Designing a minibinder against an Ekhidna RES domain-containing protein

The target is a RES domain-containing protein from Ekhidna, with this sequence: MIVYRLTLPKYADDLSGMGAALFGGRWNSIGNFMLYTAQTSSLSILEHLVHITGADSFKYLLLALNVDENQVEDLRTSLPENWKSDENTTSKIGDQWIKNQFSAILKVPSAINPLESNFLINPNHPDLKMEIVNQDWFVYDRRLMKS

The starting binder has this sequence: SRRRERKKRRARQAVIEIYKKVLKENGFDPDDFRSFGQDDFPDFQEEIEEAIDKIANGELSEEDEKKRYDVIYDEVLKFVKKRKRRR

Here is the predicted structure of the unmutated complex.
């Protein structure tokens, strides 16, 4: 199955989850290596866009990653109703998932698109099969960048 | 190479331990610290990754490797102190 990630070109070869480990995220605390990917290329763009502040003319790299769908654990039905507003709960769930290594890939709901999912990848999972299969340049259309 | 990638993985883990230590020493809780905003710190990850590459690229003596980690400690401390002032 294919999952998608938008990143800066200087980090294109970095599938280690170092960004998440340095800054934290919805599904991880600092120090936990996690790679965030999206179900669709458009969702990966939207998930990135919500964190951009100010004008942005950077050239990004849109990655398509092939992963083993048999390594996916689905978490969507096990979350409390207020998960969108409770990052303390979601980050603890993600941290525990990284530590227990039960699955290599975790399917979680998107806070941005309720009909789509994101895929969290444990880059240090011993059985993980992951490969970049396509990449293309991406620049935000200026109509998305409101002043 | 596989050897270089193993060195990078070990170095990344060591950097995370330094980072957590510096955060705690400066009044932050690493387990309650979140930031997806990259507005104020666009160069931090790049500087850390460059230092990691230098550690992984050579056959360093223990003394030279320690000097590289001392540089990383200083960069981490600068970053954490910047965040403290903005918080």
């Amino acid at each position: 199955m294919i999952v998608y990630r938008l990143t800066l070109p200087k980090y294109a070869d970095d599938l280690s989850g170092m960004g998440a480990a340095l800054f934290g995220g919805r599904w991880n605390s600092i120090g936990n290596f996690m790679l965030y990917t999206a179900q669709t290329s458009s969702l990966s763009i939207l998930e990135h866009l919500v964190h951009i502040t100010g004008a942005d003319s950077f050239k990004y790299l849109l990655l398509a990653l092939n992963v083993d769908e048999n390594q996916v654990e689905d978490l969507r039905t096990s979350l409390p109703e207020n998960w969108k507003s409770d990052e303390n709960t979601t980050s603890k769930i993600g941290d525990q998932w990284i530590k227990n290594q039960f699955s290599a890939i975790l399917k979680v709901p998107s806070a941005i698109n309720p009909l789509e999912s994101n895929f969290l990848i444990n880059p240090n999972h011993p059985d993980l099969k992951m490969e970049i299969v396509n990449q293309d340049w991406f620049v935000y259309d200026r109509r998305l960048m409101k002043s | 190479s596989r050897r270089r990638e193993r060195k990078k993985r070990r170095a990344r883990q060591a950097v995370i331990e330094i980072y957590k230590k510096v955060l705690k020493e400066n009044g932050f809780d690493p387990d309650d610290f979140r930031s997806f905003g990259q507005d104020d710190f666009p160069d931090f990850q790049e500087e850390i990754e460059e230092a990691i590459d230098k550690i992984a690229n050579g056959e360093l003596s223990e003394e030279d490797e320690k000097k590289r980690y001392d540089v990383i400690y200083d960069e981490v401390l600068k970053f954490v102190k910047k965040r403290k002032r903005r918080r």

Every structure and binding outcome here is computed, and none is measured.

1. Problem: The binder's Ile16, in helix 1, rests on the target's Ala21, Gly31 and Phe33; its Arg34, in helix 2, hydrogen-bonds to the target's Glu87 backbone, Asn88 and Ser91. Is predicted binding worse or better with leucine in place of Ile16 and lysine in place of Arg34? Solution: Worse. Leucine keeps the same partners, but lysine only brushes the target, so the lost hydrogen bonds are the likelier cause.

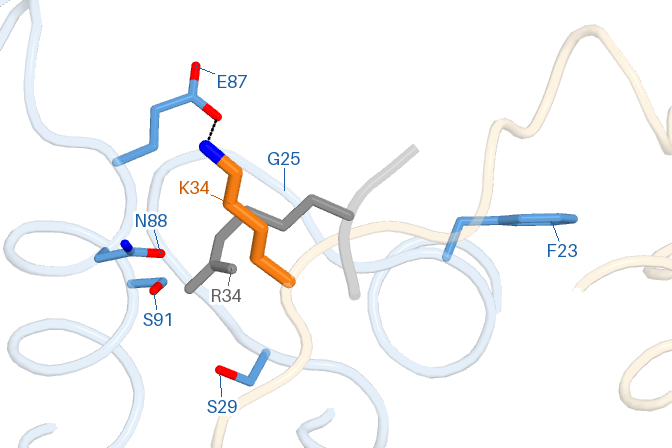
Lysine in place of Arg34 near the target's Glu87, Asn88 and Ser91, with the old side chain gray, the new one orange and target residues blue. The close-ups each come from a single predicted structure, whose polar contacts are dashed; the discussion ignores those that don't recur across predictions.

2. Problem: In binder helix 1, Tyr19 hydrogen-bonds to the target's Leu22 backbone and lies against Leu22 and Ile30, while Lys20 grazes the target's Ile30 and Gly31. True or false: phenylalanine in place of Tyr19, with arginine in place of Lys20, would favor predicted binding. Solution: False; it would strongly disfavor it. No reliable pose emerges. Phenylalanine lacks tyrosine's hydroxyl, which may be an important anchor.

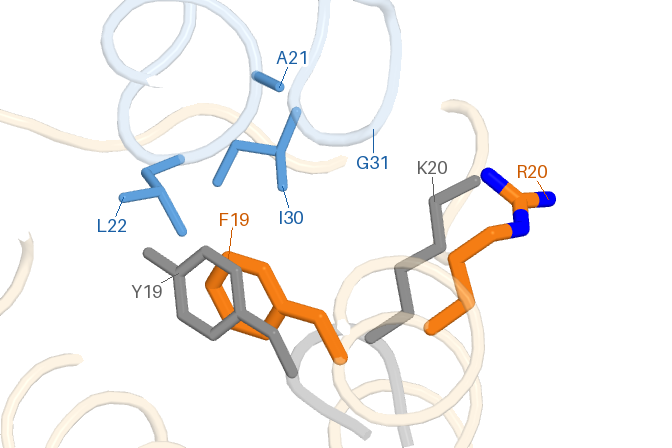
Phenylalanine in place of Tyr19 and arginine in place of Lys20, by the target's Leu22, Ile30 and Gly31.

3. Problem: The binder's Gln13 skims the target's Phe33, and its Arg34 bonds to the target around Glu87. Should methionine in place of Gln13 and tyrosine in place of Arg34 bind worse than the running best? Solution: Yes, far worse in the prediction, which cannot place the binder confidently. Tyrosine probably cannot reproduce arginine's spread of hydrogen bonds.

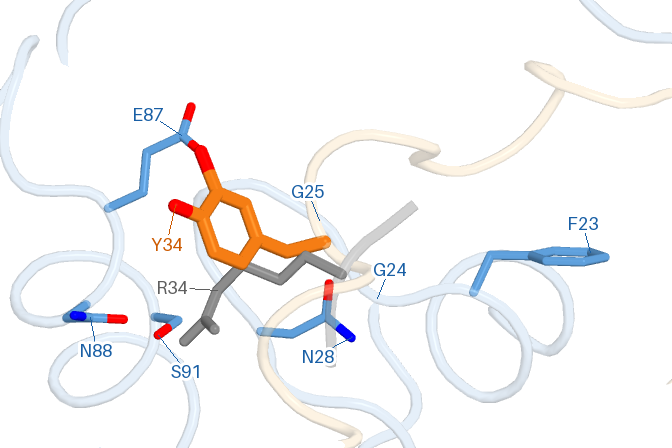
Tyrosine in place of Arg34, near the target's Glu87, Asn88 and Ser91.

4. Problem: The binder's Ile16 covers the target's Ala21, Gly31 and Phe33, and its Asp39, in helix 3, just reaches the target's His51. Do histidine in place of Ile16 and isoleucine in place of Asp39 cost any predicted binding? Solution: Yes, a great deal, and the pose becomes uncertain. A polar ring plausibly fits this greasy patch poorly.

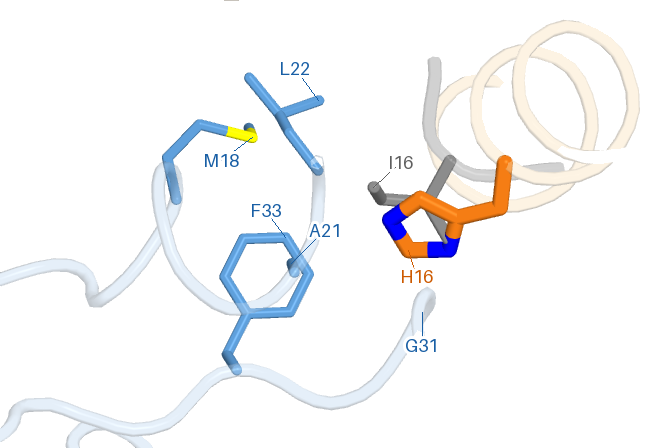
Histidine in place of Ile16, by the target's Ala21, Gly31 and Phe33.

5. Problem: The binder's Pro30, in helix 2, lightly touches the target's Ser29 and Ile30, and its Pro42, in helix 3, the target's Lys10 and Tyr11. Is modelled binding worse or better with arginine in place of Pro30 and aspartate in place of Pro42? Solution: Better, and this becomes the running best. Arg30 hydrogen-bonds to the target's Gly25 backbone and forms a salt bridge with its Glu87. Asp42 meets the target's Leu8 and bonds to its Tyr11 through the backbone. Either substitution may drive the gain, which comes despite the binder's Arg34 losing its bonds to the target's Glu87 and Ser91.

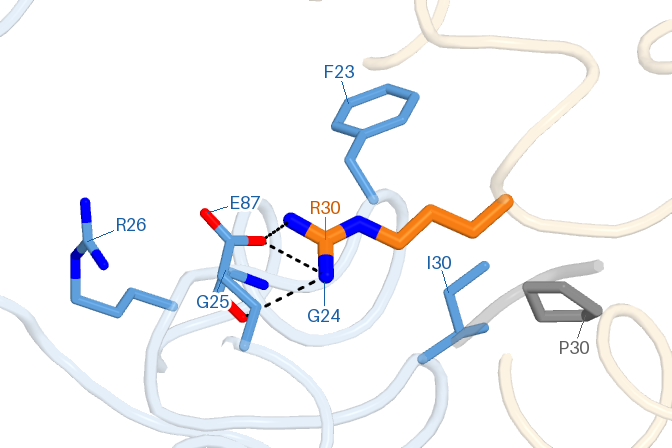
Arginine in place of Pro30 by the target's Gly25, Ile30 and Glu87, with the old binder laid onto the new pose.

6. Problem: The binder's Leu23, in helix 1, leans on the target's Ile30, and its Glu49, in helix 3, sits near the target's like-charged Asp14. True or false: methionine in place of Leu23 and aspartate in place of Glu49 would favor predicted binding. Solution: False; it is about unchanged, and the running best stands. Methionine touches Ile30 more lightly, and aspartate remains near Asp14. Both preserve the old chemistry, which may explain the tie.

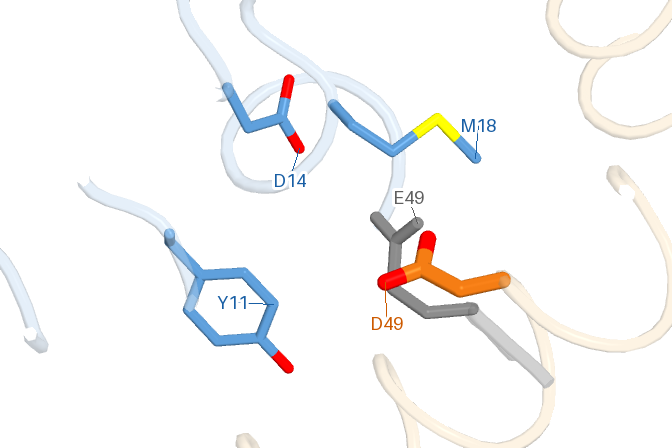
Aspartate in place of Glu49, near the target's Tyr11, Asp14 and Met18.

7. Problem: The binder's Ile16 now also reaches the target's Met18 and Leu22, and its Phe41, in helix 3, meets the target's Phe23. Should asparagine in place of Ile16 and alanine in place of Phe41 bind worse than the running best? Solution: Yes, the prediction is much worse. Asparagine hydrogen-bonds to the target's Gly31 backbone but leaves Met18, Ala21 and Leu22. Alanine still reaches Phe23 with less surface. The new bond apparently cannot repay the lost nonpolar contact.

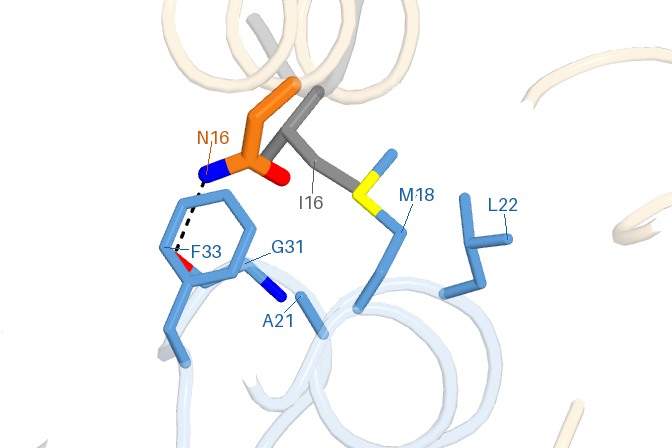
Asparagine in place of Ile16, by the target's Met18, Ala21, Leu22, Gly31 and Phe33.

8. Problem: The binder's Leu23 touches the target's Ile30, and its Ile48, in helix 3, the target's Leu22. Do tryptophan in place of Leu23 and asparagine in place of Ile48 cost any modelled binding? Solution: Yes, heavily, leaving no trustworthy pose. Tryptophan may be too bulky, or asparagine too polar beside Leu22.

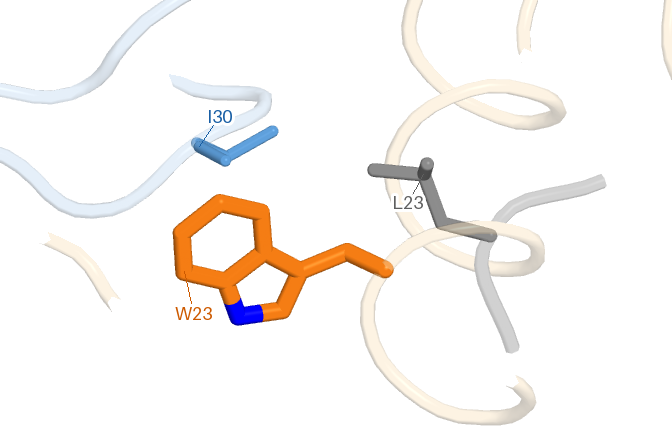
Tryptophan in place of Leu23, beside the target's Ile30.

9. Problem: The binder's Ile16 fills the patch around the target's Ala21, while its Asp39 has no lasting target contact. Is predicted binding worse or better with serine in place of Ile16 and asparagine in place of Asp39? Solution: Far worse, with no dependable placement. Small, polar serine probably leaves that patch poorly covered.

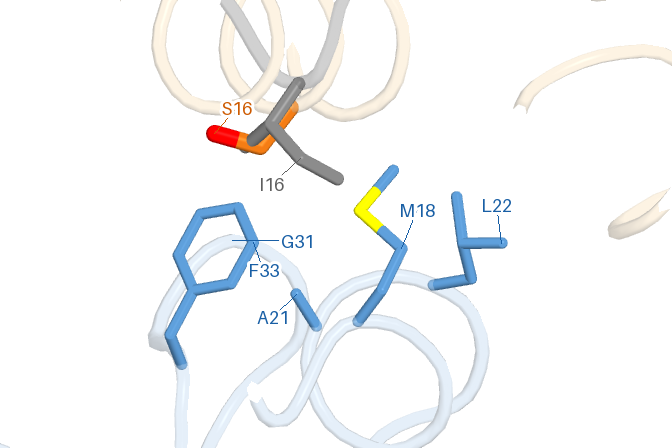
Serine in place of Ile16, by the target's Met18, Ala21 and Phe33.

10. Problem: In binder helix 1, Arg9 grazes the target's Pro123 and Asn124, and Val15 the target's Met18. True or false: phenylalanine in place of Arg9 and asparagine in place of Val15 would favor predicted binding. Solution: False; they would disfavor it. Phenylalanine settles against the target's Ser16, Pro123 and Asn124, but asparagine makes no stable contact. The binder's Ile48 and Ile52 also leave the target's Leu22 and Met18, perhaps outweighing the gain at the edge.

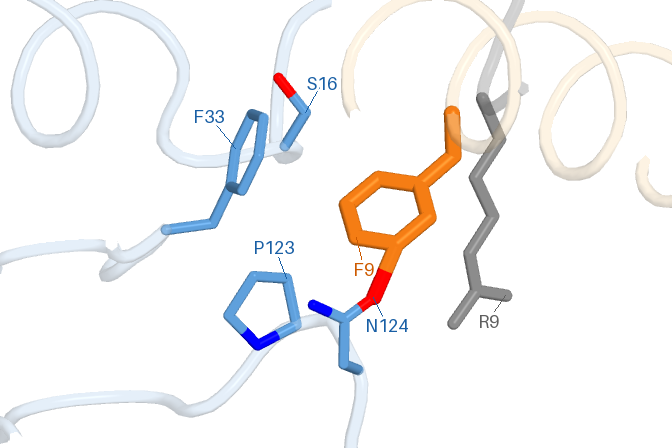
Phenylalanine in place of Arg9, by the target's Ser16, Pro123 and Asn124.

11. Problem: The binder's Lys20 lies against the target's Gly31, and its Ile48 against the target's Leu22. Should leucine in place of Lys20 and glutamate in place of Ile48 bind worse than the running best? Solution: Yes, it is predicted to. Leucine adds contact with the target's Ile30, but glutamate leaves Leu22, and the binder's Arg30 loses its salt bridge. A charge probably suits position 48's nonpolar surroundings badly.

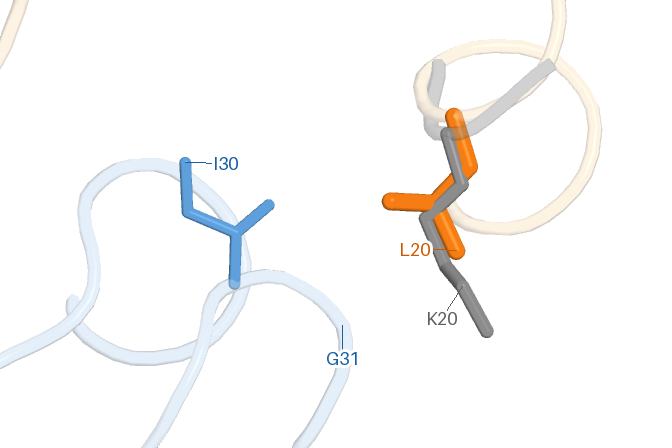
Leucine in place of Lys20, by the target's Ile30 and Gly31.

12. Problem: The binder's Arg12, in helix 1, forms a salt bridge with the target's Asp14, hydrogen-bonds to its Ser16 and rests on its Met18 and Phe33. The binder's Glu49 also neighbors Asp14. Do tyrosine in place of Arg12 and alanine in place of Glu49 cost any predicted binding? Solution: Yes, binding is lost. Tyrosine keeps the packing and hydrogen-bonds to Asp14, while alanine has no regular partner. Losing the salt bridge may cost more than removing the repulsion returns.

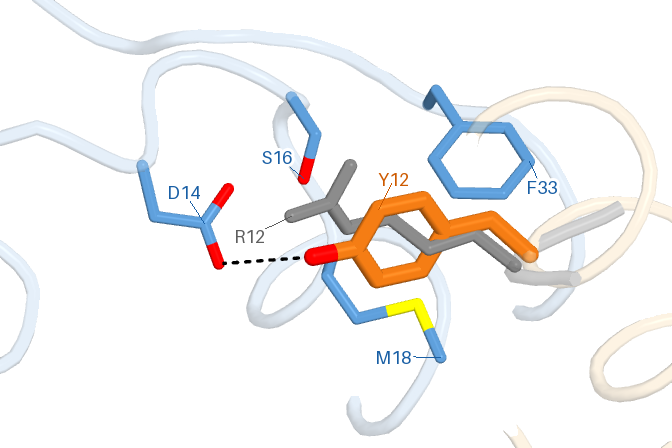
Tyrosine in place of Arg12, by the target's Asp14, Ser16, Met18 and Phe33.

13. Problem: The binder's Leu23 contacts the target's Ile30, and its Phe44, in helix 3, the target's Phe23. Is computed binding worse or better with lysine in place of Leu23 and glutamate in place of Phe44? Solution: Much worse. The binder shifts, lysine scarcely reaches Ile30 and glutamate loses hold of the target. Both substitutions put charge against nonpolar side chains, a likely mismatch.

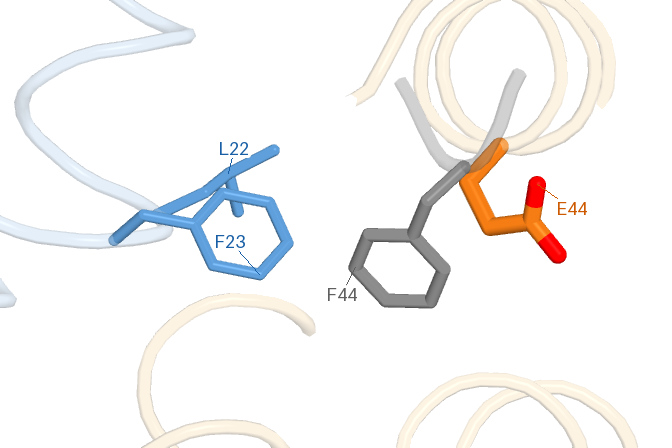
Glutamate in place of Phe44, near the target's Leu22 and Phe23.

14. Problem: The binder's Arg9 brushes the target's Pro123 and Asn124, and its Glu49 remains near the target's Asp14. True or false: serine in place of Arg9 and proline in place of Glu49 would favor modelled binding. Solution: False; they would sharply disfavor it. Serine only skims Asn124, and proline finds no steady partner. Lacking a backbone NH, proline may distort helix 3, where Asp42 loses its bond to the target's Tyr11 and Gln45 gains one.

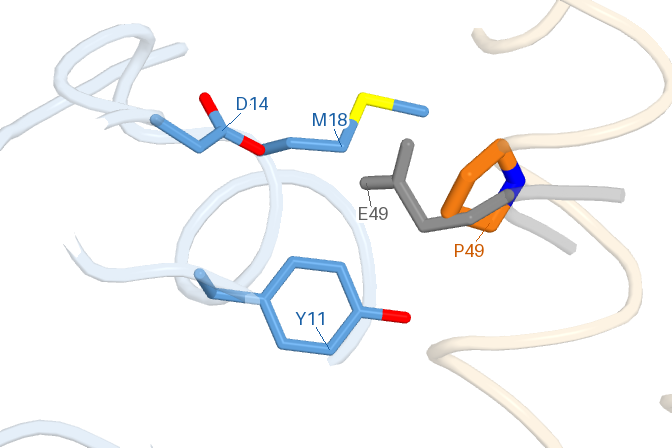
Proline in place of Glu49, near the target's Tyr11, Asp14 and Met18.

15. Problem: The binder's Ile16 sits among the target's Met18, Ala21 and Phe33, and its Gln38, in helix 3, touches the target's His51. Should arginine in place of Ile16 and histidine in place of Gln38 bind worse than the running best? Solution: Yes, far worse by prediction, with no convincing pose. Arginine is probably too long and too charged for isoleucine's seat.

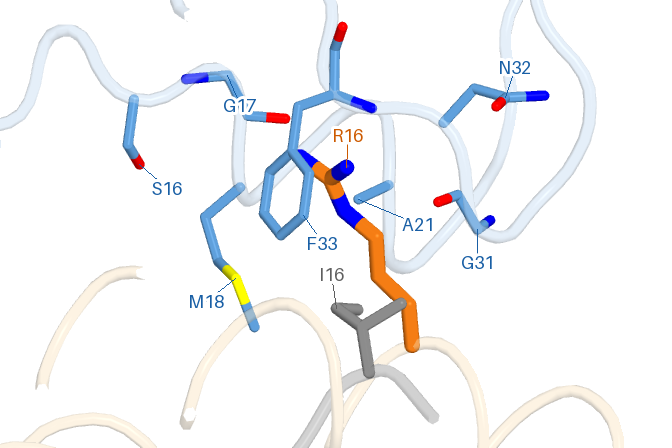
Arginine in place of Ile16 by the target's Met18, Ala21 and Phe33, with the variant laid onto the earlier design's pose.

16. Problem: The binder's Arg30 bonds to the target's Gly25 and Glu87, and its Ile48 rests on the target's Leu22. Do tyrosine in place of Arg30 and valine in place of Ile48 cost any predicted binding? Solution: Yes, a large amount. Tyrosine lies on the target's Ser29 and Ile30 without either bond, and the shorter valine misses Leu22. Both losses plausibly contribute.

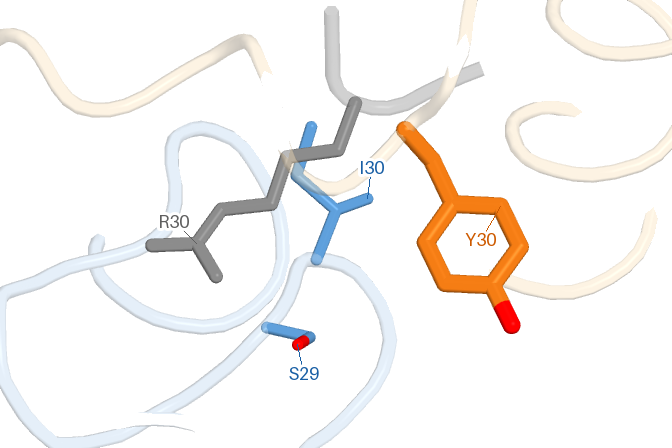
Tyrosine in place of Arg30 by the target's Ser29 and Ile30, with the old binder laid onto the new pose.

17. Problem: The binder's Tyr19 hydrogen-bonds to the target's Leu22 backbone, and its Gly37, in a loop, just touches the target's His51 and Thr53. Is predicted binding worse or better with isoleucine in place of Tyr19 and valine in place of Gly37? Solution: Far worse, and the binder's position is unresolved. As in round 2, the hydroxyl is gone, though valine could also strain a loop that relies on glycine's flexibility.

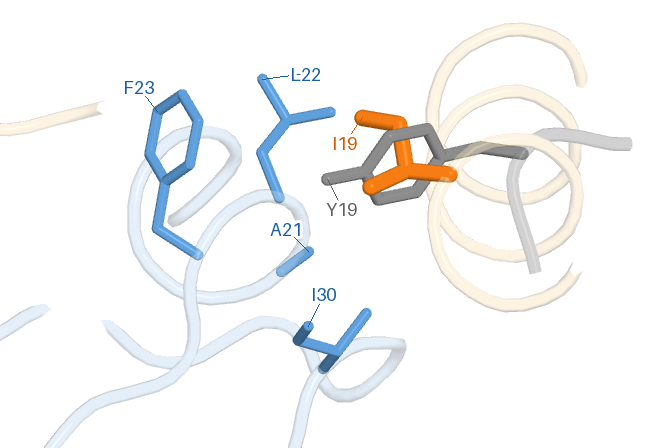
Isoleucine in place of Tyr19 by the target's Leu22 and Ile30, with the variant laid onto the earlier design's pose.

18. Problem: In binder helix 3, Gln45 lies on the target's Tyr11 and Leu22, and Glu49 sits near the target's Asp14. True or false: arginine in place of Gln45 and leucine in place of Glu49 would favor predicted binding. Solution: True, and this becomes the running best. Arginine keeps glutamine's partners, adds the target's Gly19 and forms a salt bridge with Asp14, despite nearing the target's positive Arg5. Leucine covers Tyr11, Asp14 and Met18. Together they seem to turn repulsion into attraction while burying more nonpolar surface.

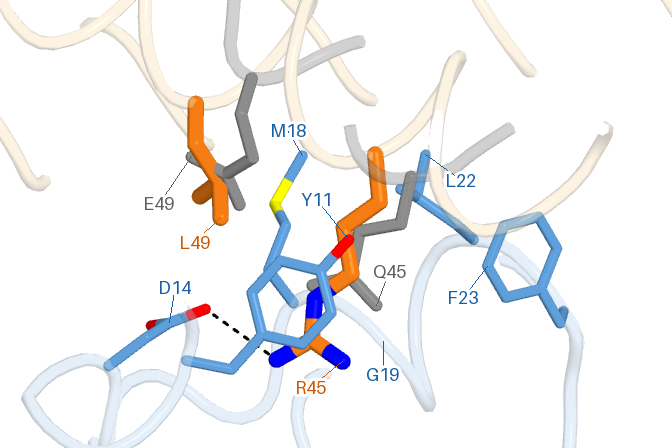
Arginine in place of Gln45 and leucine in place of Glu49, by the target's Tyr11, Asp14, Met18 and Leu22.

19. Problem: The binder's Arg45 pairs with the target's Asp14, and its Phe79, in helix 4, grazes the target's Phe23. Should glutamine in place of Arg45 and isoleucine in place of Phe79 bind worse than the running best? Solution: Yes, the prediction is far worse. Glutamine keeps the target's Tyr11 and Leu22 but gives up the salt bridge, and isoleucine slips out of contact. This suggests Arg45 matters, although losing Phe79 could also disturb the binder's core.

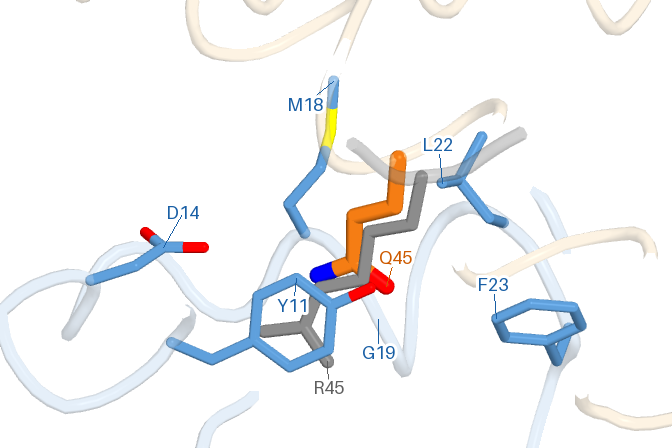
Glutamine in place of Arg45, by the target's Tyr11, Asp14 and Leu22.

The best design overall comes from round 18 and carries Arg30, Asp42, Arg45 and Leu49. It is predicted to bind far better than the start, with a confidently modelled interface. Its sequence is: SRRRERKKRRARQAVIEIYKKVLKENGFDRDDFRSFGQDDFDDFREEILEAIDKIANGELSEEDEKKRYDVIYDEVLKFVKKRKRRR

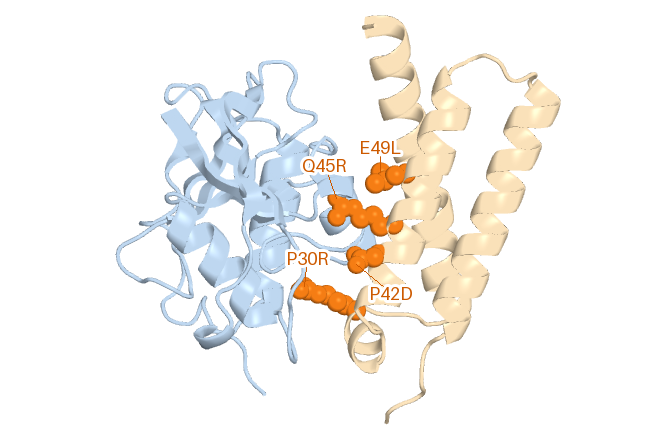
The final complex, with the target pale blue, the binder pale orange and the side chains that differ from the start as orange spheres.

Since substitutions always come in pairs, preferences at single positions remain inferences. The predictions favor nonpolar cover for the target's Met18, Ala21, Leu22, Phe23, Ile30 and Phe33, supplied by the binder's Ile16, Leu23, Phe41, Phe44, Leu49 and Ile52. They also favor keeping the binder's Ile48, and its Tyr19 with a hydroxyl for the target's Leu22 backbone.

Around that center, they favor arginine at binder position 30 for the target's Gly25 and Glu87, at 45 for the target's Asp14, and at 12 nearby. The binder's Asp42 adds a backbone bond to the target's Tyr11, and its Glu46 pairs with the target's Lys10. The predictions argue against polar or charged side chains at binder positions 16, 44 and 48, tryptophan or lysine at 23, and proline at 49, where the favored design also trades an acid for leucine.